Client: The target is a Gfo/Idh/MocA-like oxidoreductase C-terminal domain-containing protein from Bacilli: MGHAILGYNKAGEVIANAHFSMGNYNAGILYSLLDSQKFNAGVSGSGDSSVFTIQQIEKALAAYKVFINNEEPLIEGDYLNPDQTQILKFIKNCLATAQKEGSVKVLFA

The starting nanobody, numbered sequentially, is: QLQLVESGGGLVQAGGSMRLSCAASRNVRDYVLGWHRQAPGKQRELVAKILNGATMYADSVKGRFTISRDNTKNTVYLQMNSLKVEDTAVYYCAAIEYFPRETYWGQGTQVTVSS

Predicted complex (target, then binder):
């Protein structure tokens, strides 16, 4: 059991992924960043998906940078643990797709 | 324009407990909320922060302090257990708006831990 959070482009290709074991609080962070707590079934995602706009992903990135970097913006070279790296990479990949296509689809499995 | 008012500080013996409260003058649902502290002669340091349900703590307080929030009262709390003399400081509430980035501070509340 666990969380698999997947981003898709309009062609249906997976362009971002984040995986968390059951009980890993970092999954909760990603649900919170995407205002998607309704898709968190506890031990896993609900299996539902949603389409996110560029603005929603930009807001998630800004919020996460503040959250992990205390008082300062995240800068290159800052140490991130694997879960933090996974979240940041997921959001950035979703943003890149949303910038190219106008939106990105995210599945919470 | 956002005002933060801390309360709950005071004198407590080492090993004791204390809860700090910070009331916001308006809705802070979309803010990173936190507690910082400044001991005499030291720089202000992060104690804890919360974004929705996600929390982070300074290593020096992990397992002893708990940050929580009550959105219906626009209030953030810091429950401090197993207090040590080195926890003595002025504790400040902070709210960080992240789009655009702005930080709001309370005036602080003194916590004094006696041995």
């Amino acid at each position: 059991m666990g969380h698999a959070i997947l981003g898709y482009n309009k062609a249906g290709e997976v362009i971002a992924n984040a995986h968390f074991s059951m009980g890993n609080y970092n999954a909760g962070i990603l649900y919170s960043l995407l205002d998607s707590q309704k898709f968190n079934a506890g031990v896993s995602g609900s299996g539902d998906s949603s389409v996110f706009t560029i603005q929603q992903i930009e807001k998630a990135l800004a919020a996460y940078k503040v959250f992990i970097n205390n008082e300062e913006p995240l800068i290159e070279g800052d140490y991130l643990n694997p879960d933090q790296t996974q979240i940041l990479k997921f959001i950035k990949n979703c943003l890149a797709t949303a910038q190219k296509e106008g939106s990105v689809k995210v599945l919470f499995a | 324009q956002l005002q933060l008012v801390e309360s709950g500080g005071g004198l407590v013996q080492a090993g004791g407990s204390m809860r700090l409260s910070c009331a916001a003058s308006r809705n802070v649902r979309d803010y990173v909320l936190g507690w910082h502290r400044q001991a005499p002669g030291k720089q202000r340091e992060l104690v804890a922060k919360i974004l929705n349900g996600a929390t982070m703590y300074a290593d020096s307080v992990k397992g002893r302090f708990t940050i929580s929030r009550d959105n219906t009262k626009n209030t953030v709390y810091l429950q401090m257990n197993s207090l040590k003399v080195e926890d003595t400081a002025v504790y400040y509430c902070a709210a960080i708006e992240y789009f655009p980035r702005e930080t709001y501070w309370g005036q602080g509340t003194q916590v004094t831990v006696s041995s």

Consultant: All structures and outcomes here are computed predictions about the interface, not measurements.

Client: Does binding rise after the binder mutations N52L and Y98M?

Consultant: No, it is predicted to fall. N52 originally rests against target S32, and Y98 spans target K59, A62, A63 and V66. The variant cannot be placed reliably, so neither mutation can be singled out.

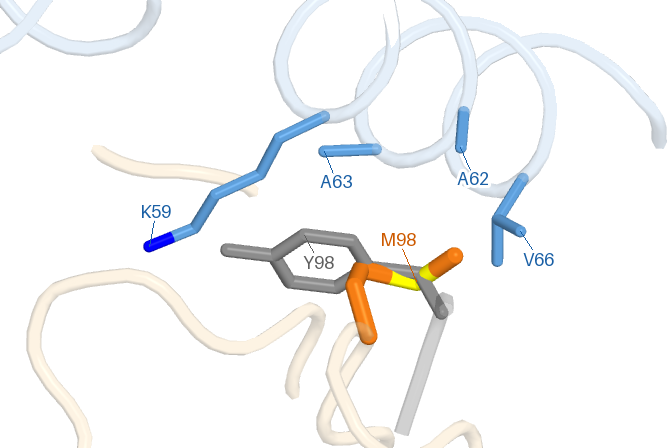
Y98M is shown by target K59, A62, A63 and V66, with the old side chain gray, the new one orange and target residues blue. The close-ups each come from a single predicted structure, whose polar contacts are dashed; the description keeps to bonds found in a majority of the models.

Client: With L51V and R101E, would the binder lose grip?

Consultant: Yes, its predicted grip loosens greatly. L51 touches target F67, while R101 meets target V66 and E72 and hydrogen-bonds to the E71 backbone. What replaces these contacts is unclear, since the new binding position is uncertain.

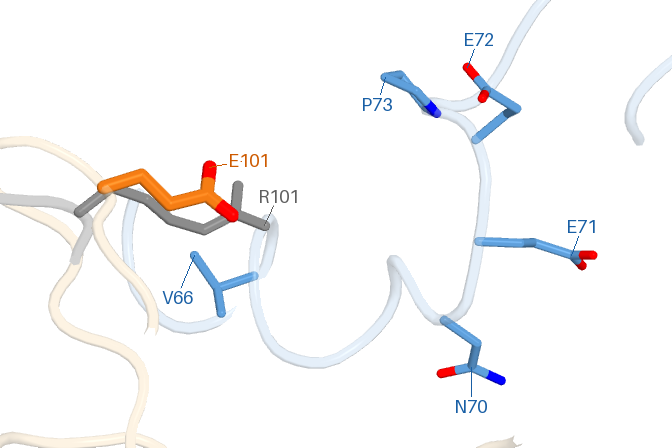
R101E is shown with target V66, E71 and E72.

Client: Do L51V, G53V and I96T make a better or a worse binder?

Consultant: A better one, as modelled, and it becomes the working design. In CDR2, V51 keeps target F67 and adds L33. Where glycine only grazed target S32, V53 hydrogen-bonds to it through the backbone and leans on target Q37. T96 touches target V66, as isoleucine did.

Binder N52 and A54 gain hydrogen bonds to target D35 and S32 respectively, and binder F99 reaches target A62, though Y98 loses target K59. A better-seated CDR2 may explain the gain, but no mutation is isolated.

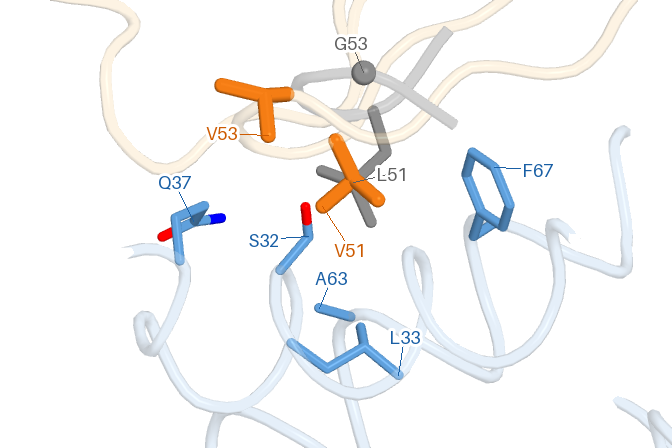
L51V and G53V are shown with target S32, L33, Q37 and F67.

Client: How does a variant with V53T, Y98W and R101N compare with the working design?

Consultant: It is predicted to bind far more weakly. Beforehand, V53 meets target S32 and Q37, Y98 covers target A62, A63 and V66, and R101 touches target V66 and bonds to the N69 backbone. Tryptophan may be too bulky against that helix, but no dependable structure confirms it.

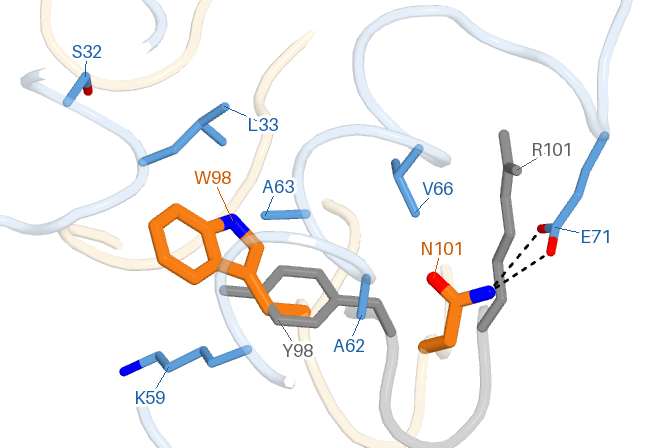
Y98W and R101N are shown with target A62, A63, V66 and E71.

Client: I'm thinking about N52R with F99Y. Worth it?

Consultant: Probably not; binding is predicted to fall sharply. N52 hydrogen-bonds to target D35, Q37 and the S32 backbone, and F99 lies against target E58, K59 and A62. The new contacts are unresolved, but a long arginine may be unable to reproduce the short amide's bonds.

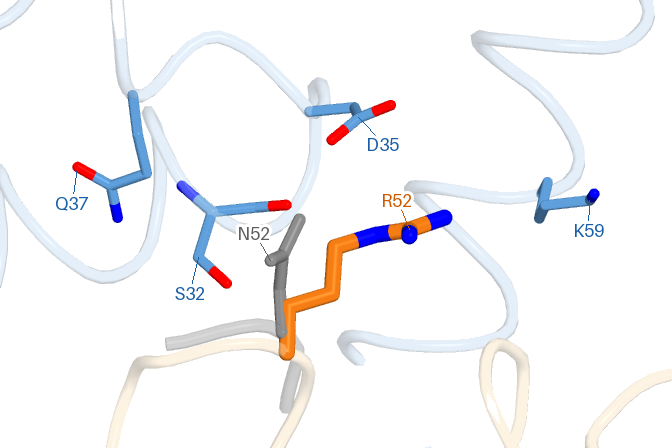
N52R is shown with target S32, D35 and Q37.

Client: Could V53L, T55F and M56F boost binding?

Consultant: No, a large drop is expected. V53 sits against target Q37, T55 skims target Y25 and F67, and M56 rests on that same F67. Enlarging all three may crowd CDR2, although the variant's placement is uncertain.

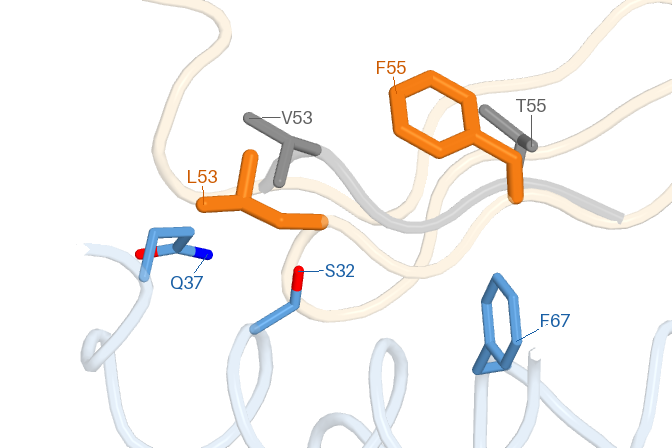
V53L and T55F are overlaid on the earlier design's pose, by target S32, Q37 and F67.

Client: Does binding rise after T55P and R101E?

Consultant: Yes, it rises in the prediction, and both are kept. P55 skims target Y25 and F67 just as threonine did. E101 retains target V66 but gives up the bond to the N69 backbone, while binder Y98 regains target K59. Proline might steady CDR2, but the contacts explain little. R101E also featured in a losing step, so its surroundings seem to matter.

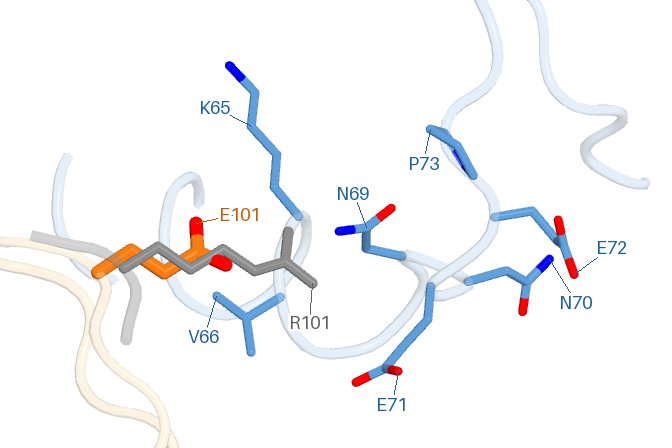
R101E is shown with target V66, N69, E71 and E72.

Client: Would N52H, P55V and Y98L loosen the grip?

Consultant: Yes, the modelled grip loosens a great deal. H52 only brushes target S32, losing asparagine's hydrogen bonds to S32, D35 and Q37. L98 keeps target A62, A63 and V66 but misses K59, and binder V51 loses target L33. V55 adds a backbone hydrogen bond to target Y25, apparently too little to compensate.

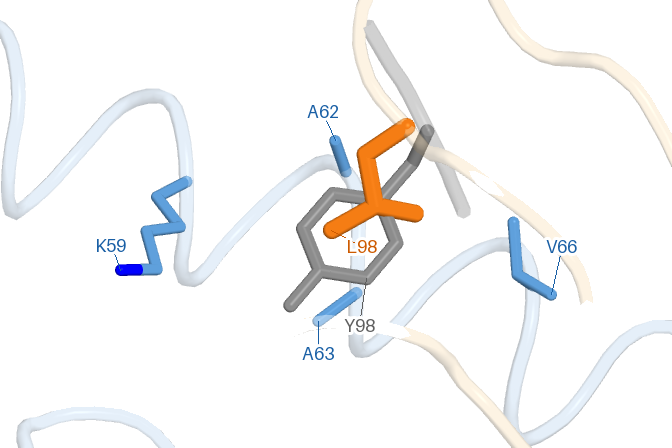
Y98L is shown with target K59, A62, A63 and V66.

Client: Is the binder better or worse with V53Y and E101D?

Consultant: Much worse, by prediction. V53 supplies a backbone bond to target S32, and E101 touches target V66. No trustworthy arrangement emerges, so I can only infer that a large ring displaces CDR2 or that the shorter aspartate fits poorly.

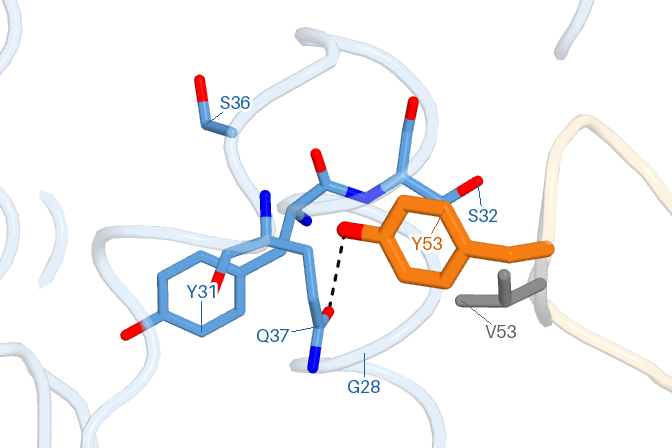
V53Y is shown with target Y31, S32 and Q37.

Client: Describe how T96P with E101R compares with the working design.

Consultant: Computed binding is far weaker. T96 and E101 both contact target V66, and their replacements cannot be located with confidence. Proline may distort the base of CDR3 by removing a backbone hydrogen-bond donor, though restoring arginine could also contribute.

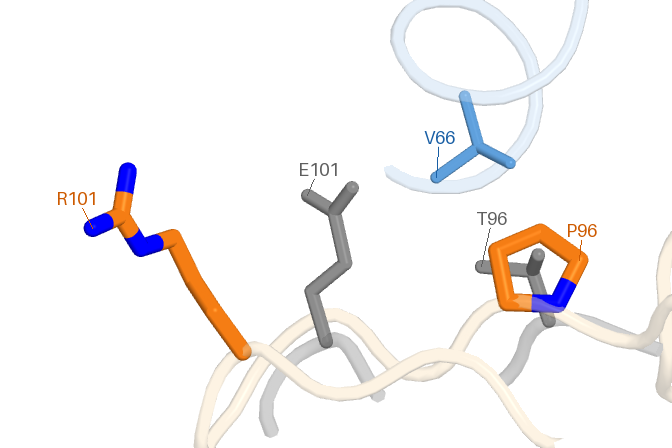
E101R and T96P are overlaid on the earlier design's pose, by target V66.

Client: Are V32Y and N52T worth trying?

Consultant: Probably not; a steep loss is predicted. V32, in CDR1, nestles against target V66 and F67, where tyrosine may not fit. Threonine may fall short of N52's target partners S32, D35 and Q37. Both ideas remain inferences without a reliable complex.

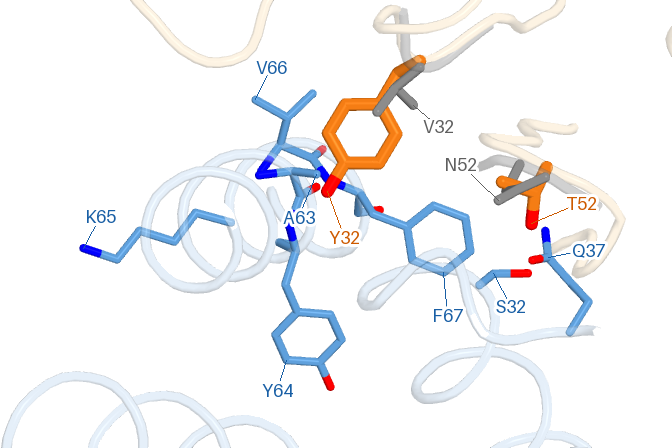
N52T and V32Y are overlaid on the earlier design's pose, by target S32, Q37, V66 and F67.

Client: Could V32Y with Y98N strengthen binding?

Consultant: No, it is expected to weaken greatly, again with no settled placement. Besides the same possible crowding at target V66 and F67, a small polar amide replaces the ring covering the target helix from K59 to V66.

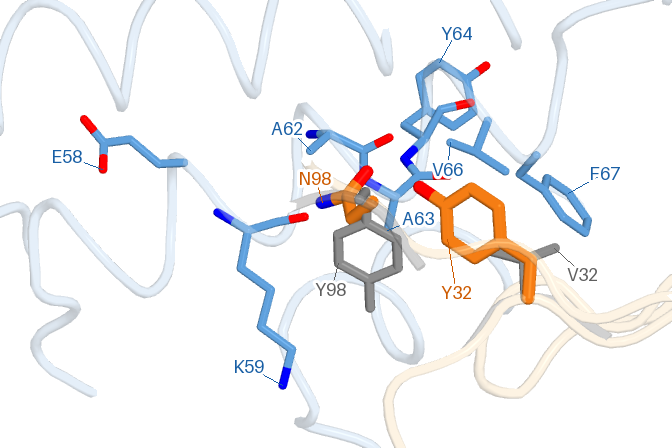
Y98N and V32Y are overlaid on the earlier design's pose, by target K59, A62, V66 and F67.

Client: Does binding rise after R29D and P100S?

Consultant: Yes, predicted binding rises greatly, and both join the working design. Neither position holds a steady target contact before or after; R29's initial salt bridge to target D35 is already gone. Elsewhere, binder M56 gains target Y25 and T96 hydrogen-bonds to target N70, while binder D30 and Y98 lose packing against target K59 and V66 respectively. The effect may be indirect, through loop shape or charge, but the contacts do not settle it.

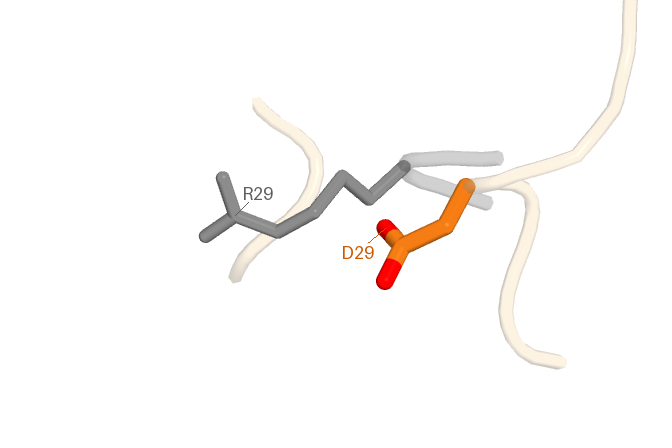
R29D is shown with no target residue close enough to draw.

Client: Would the binder lose grip with D30V, K49N and M56I?

Consultant: Yes, its computed grip slackens severely. V30 gives up a salt bridge to target K59. N49 still touches target F67 but loses lysine's bond to that backbone and its salt bridge to target E71. I56 adds target E71 and L74 to Y25 and F67, yet extra packing seemingly cannot replace the charge pairs.

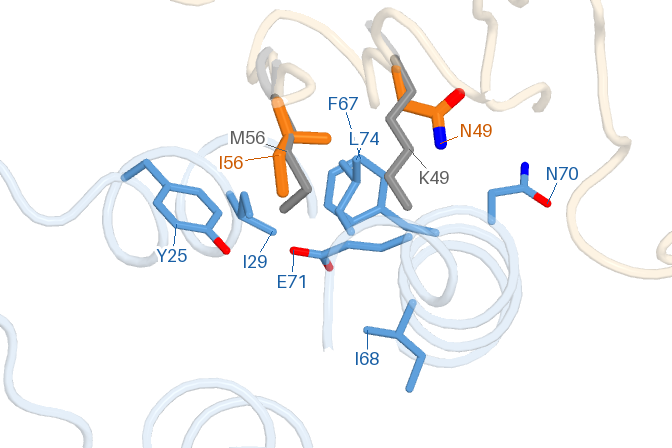
M56I and K49N are shown with target Y25, F67, E71 and L74.

Client: Do I50Y and A54D give a better or a worse binder?

Consultant: A far worse one is predicted. I50 hardly reaches target F67, whereas A54 sits against target I29 and bonds through its backbone to target S32. A charge beside that hydrophobic isoleucine could be costly, as could tyrosine's bulk, but the new geometry is uncertain.

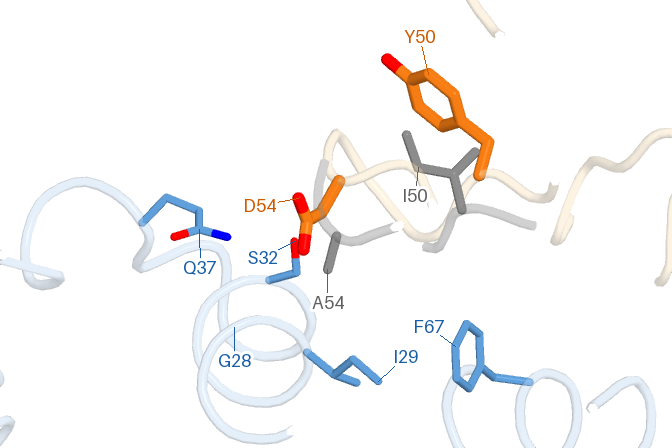
A54D and I50Y are shown with target I29, S32 and F67.

Client: How does V53T with Y98D compare with the working design?

Consultant: It is modelled to bind much more weakly, with no clear docking position. Threonine puts a hydroxyl where valine meets target Q37, and aspartate replaces the ring lying on target K59, A62 and A63. Either may sacrifice useful nonpolar contact.

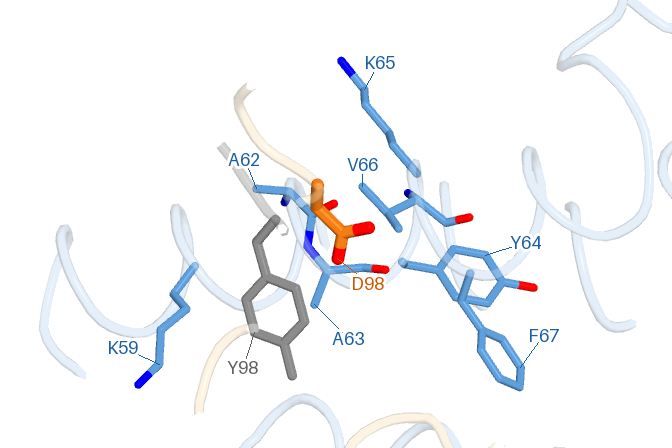
Y98D is overlaid on the earlier design's pose, by target K59, A62 and A63.

Client: Which design is best overall?

Consultant: The one carrying R29D, L51V, G53V, T55P, I96T, P100S and R101E, with a confidently modelled interface and far better predicted binding than the start: QLQLVESGGGLVQAGGSMRLSCAASRNVDDYVLGWHRQAPGKQRELVAKIVNVAPMYADSVKGRFTISRDNTKNTVYLQMNSLKVEDTAVYYCAATEYFSEETYWGQGTQVTVSS

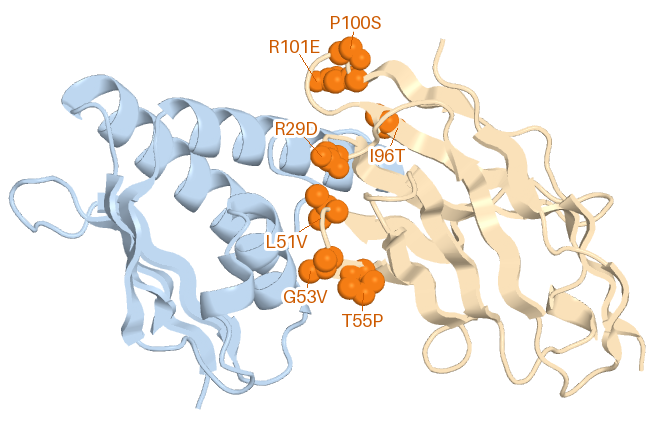
The final complex shows the target in pale blue and the binder in pale orange, with side chains that differ from the start as orange spheres.

Client: What does this target want from a binder?

Consultant: The predictions favor a compact CDR2, with N52's amide bonding to target S32, D35 and Q37, and small nonpolar V53 and A54 offering backbone bonds to target S32. They favor hydrophobic binder residues V32, V51 and M56 around target F67, aromatic Y98 and F99 along the target helix near K59 and A62, and T96 meeting target V66 and N70. Salt bridges join binder D30 to target K59 and binder K49 to target E71.

They disfavor replacing binder N52 or Y98, breaking those charge pairs, adding bulk at binder positions 32 and 53, or putting a charge at 54. Because every step combines mutations, these preferences for single positions remain inferences.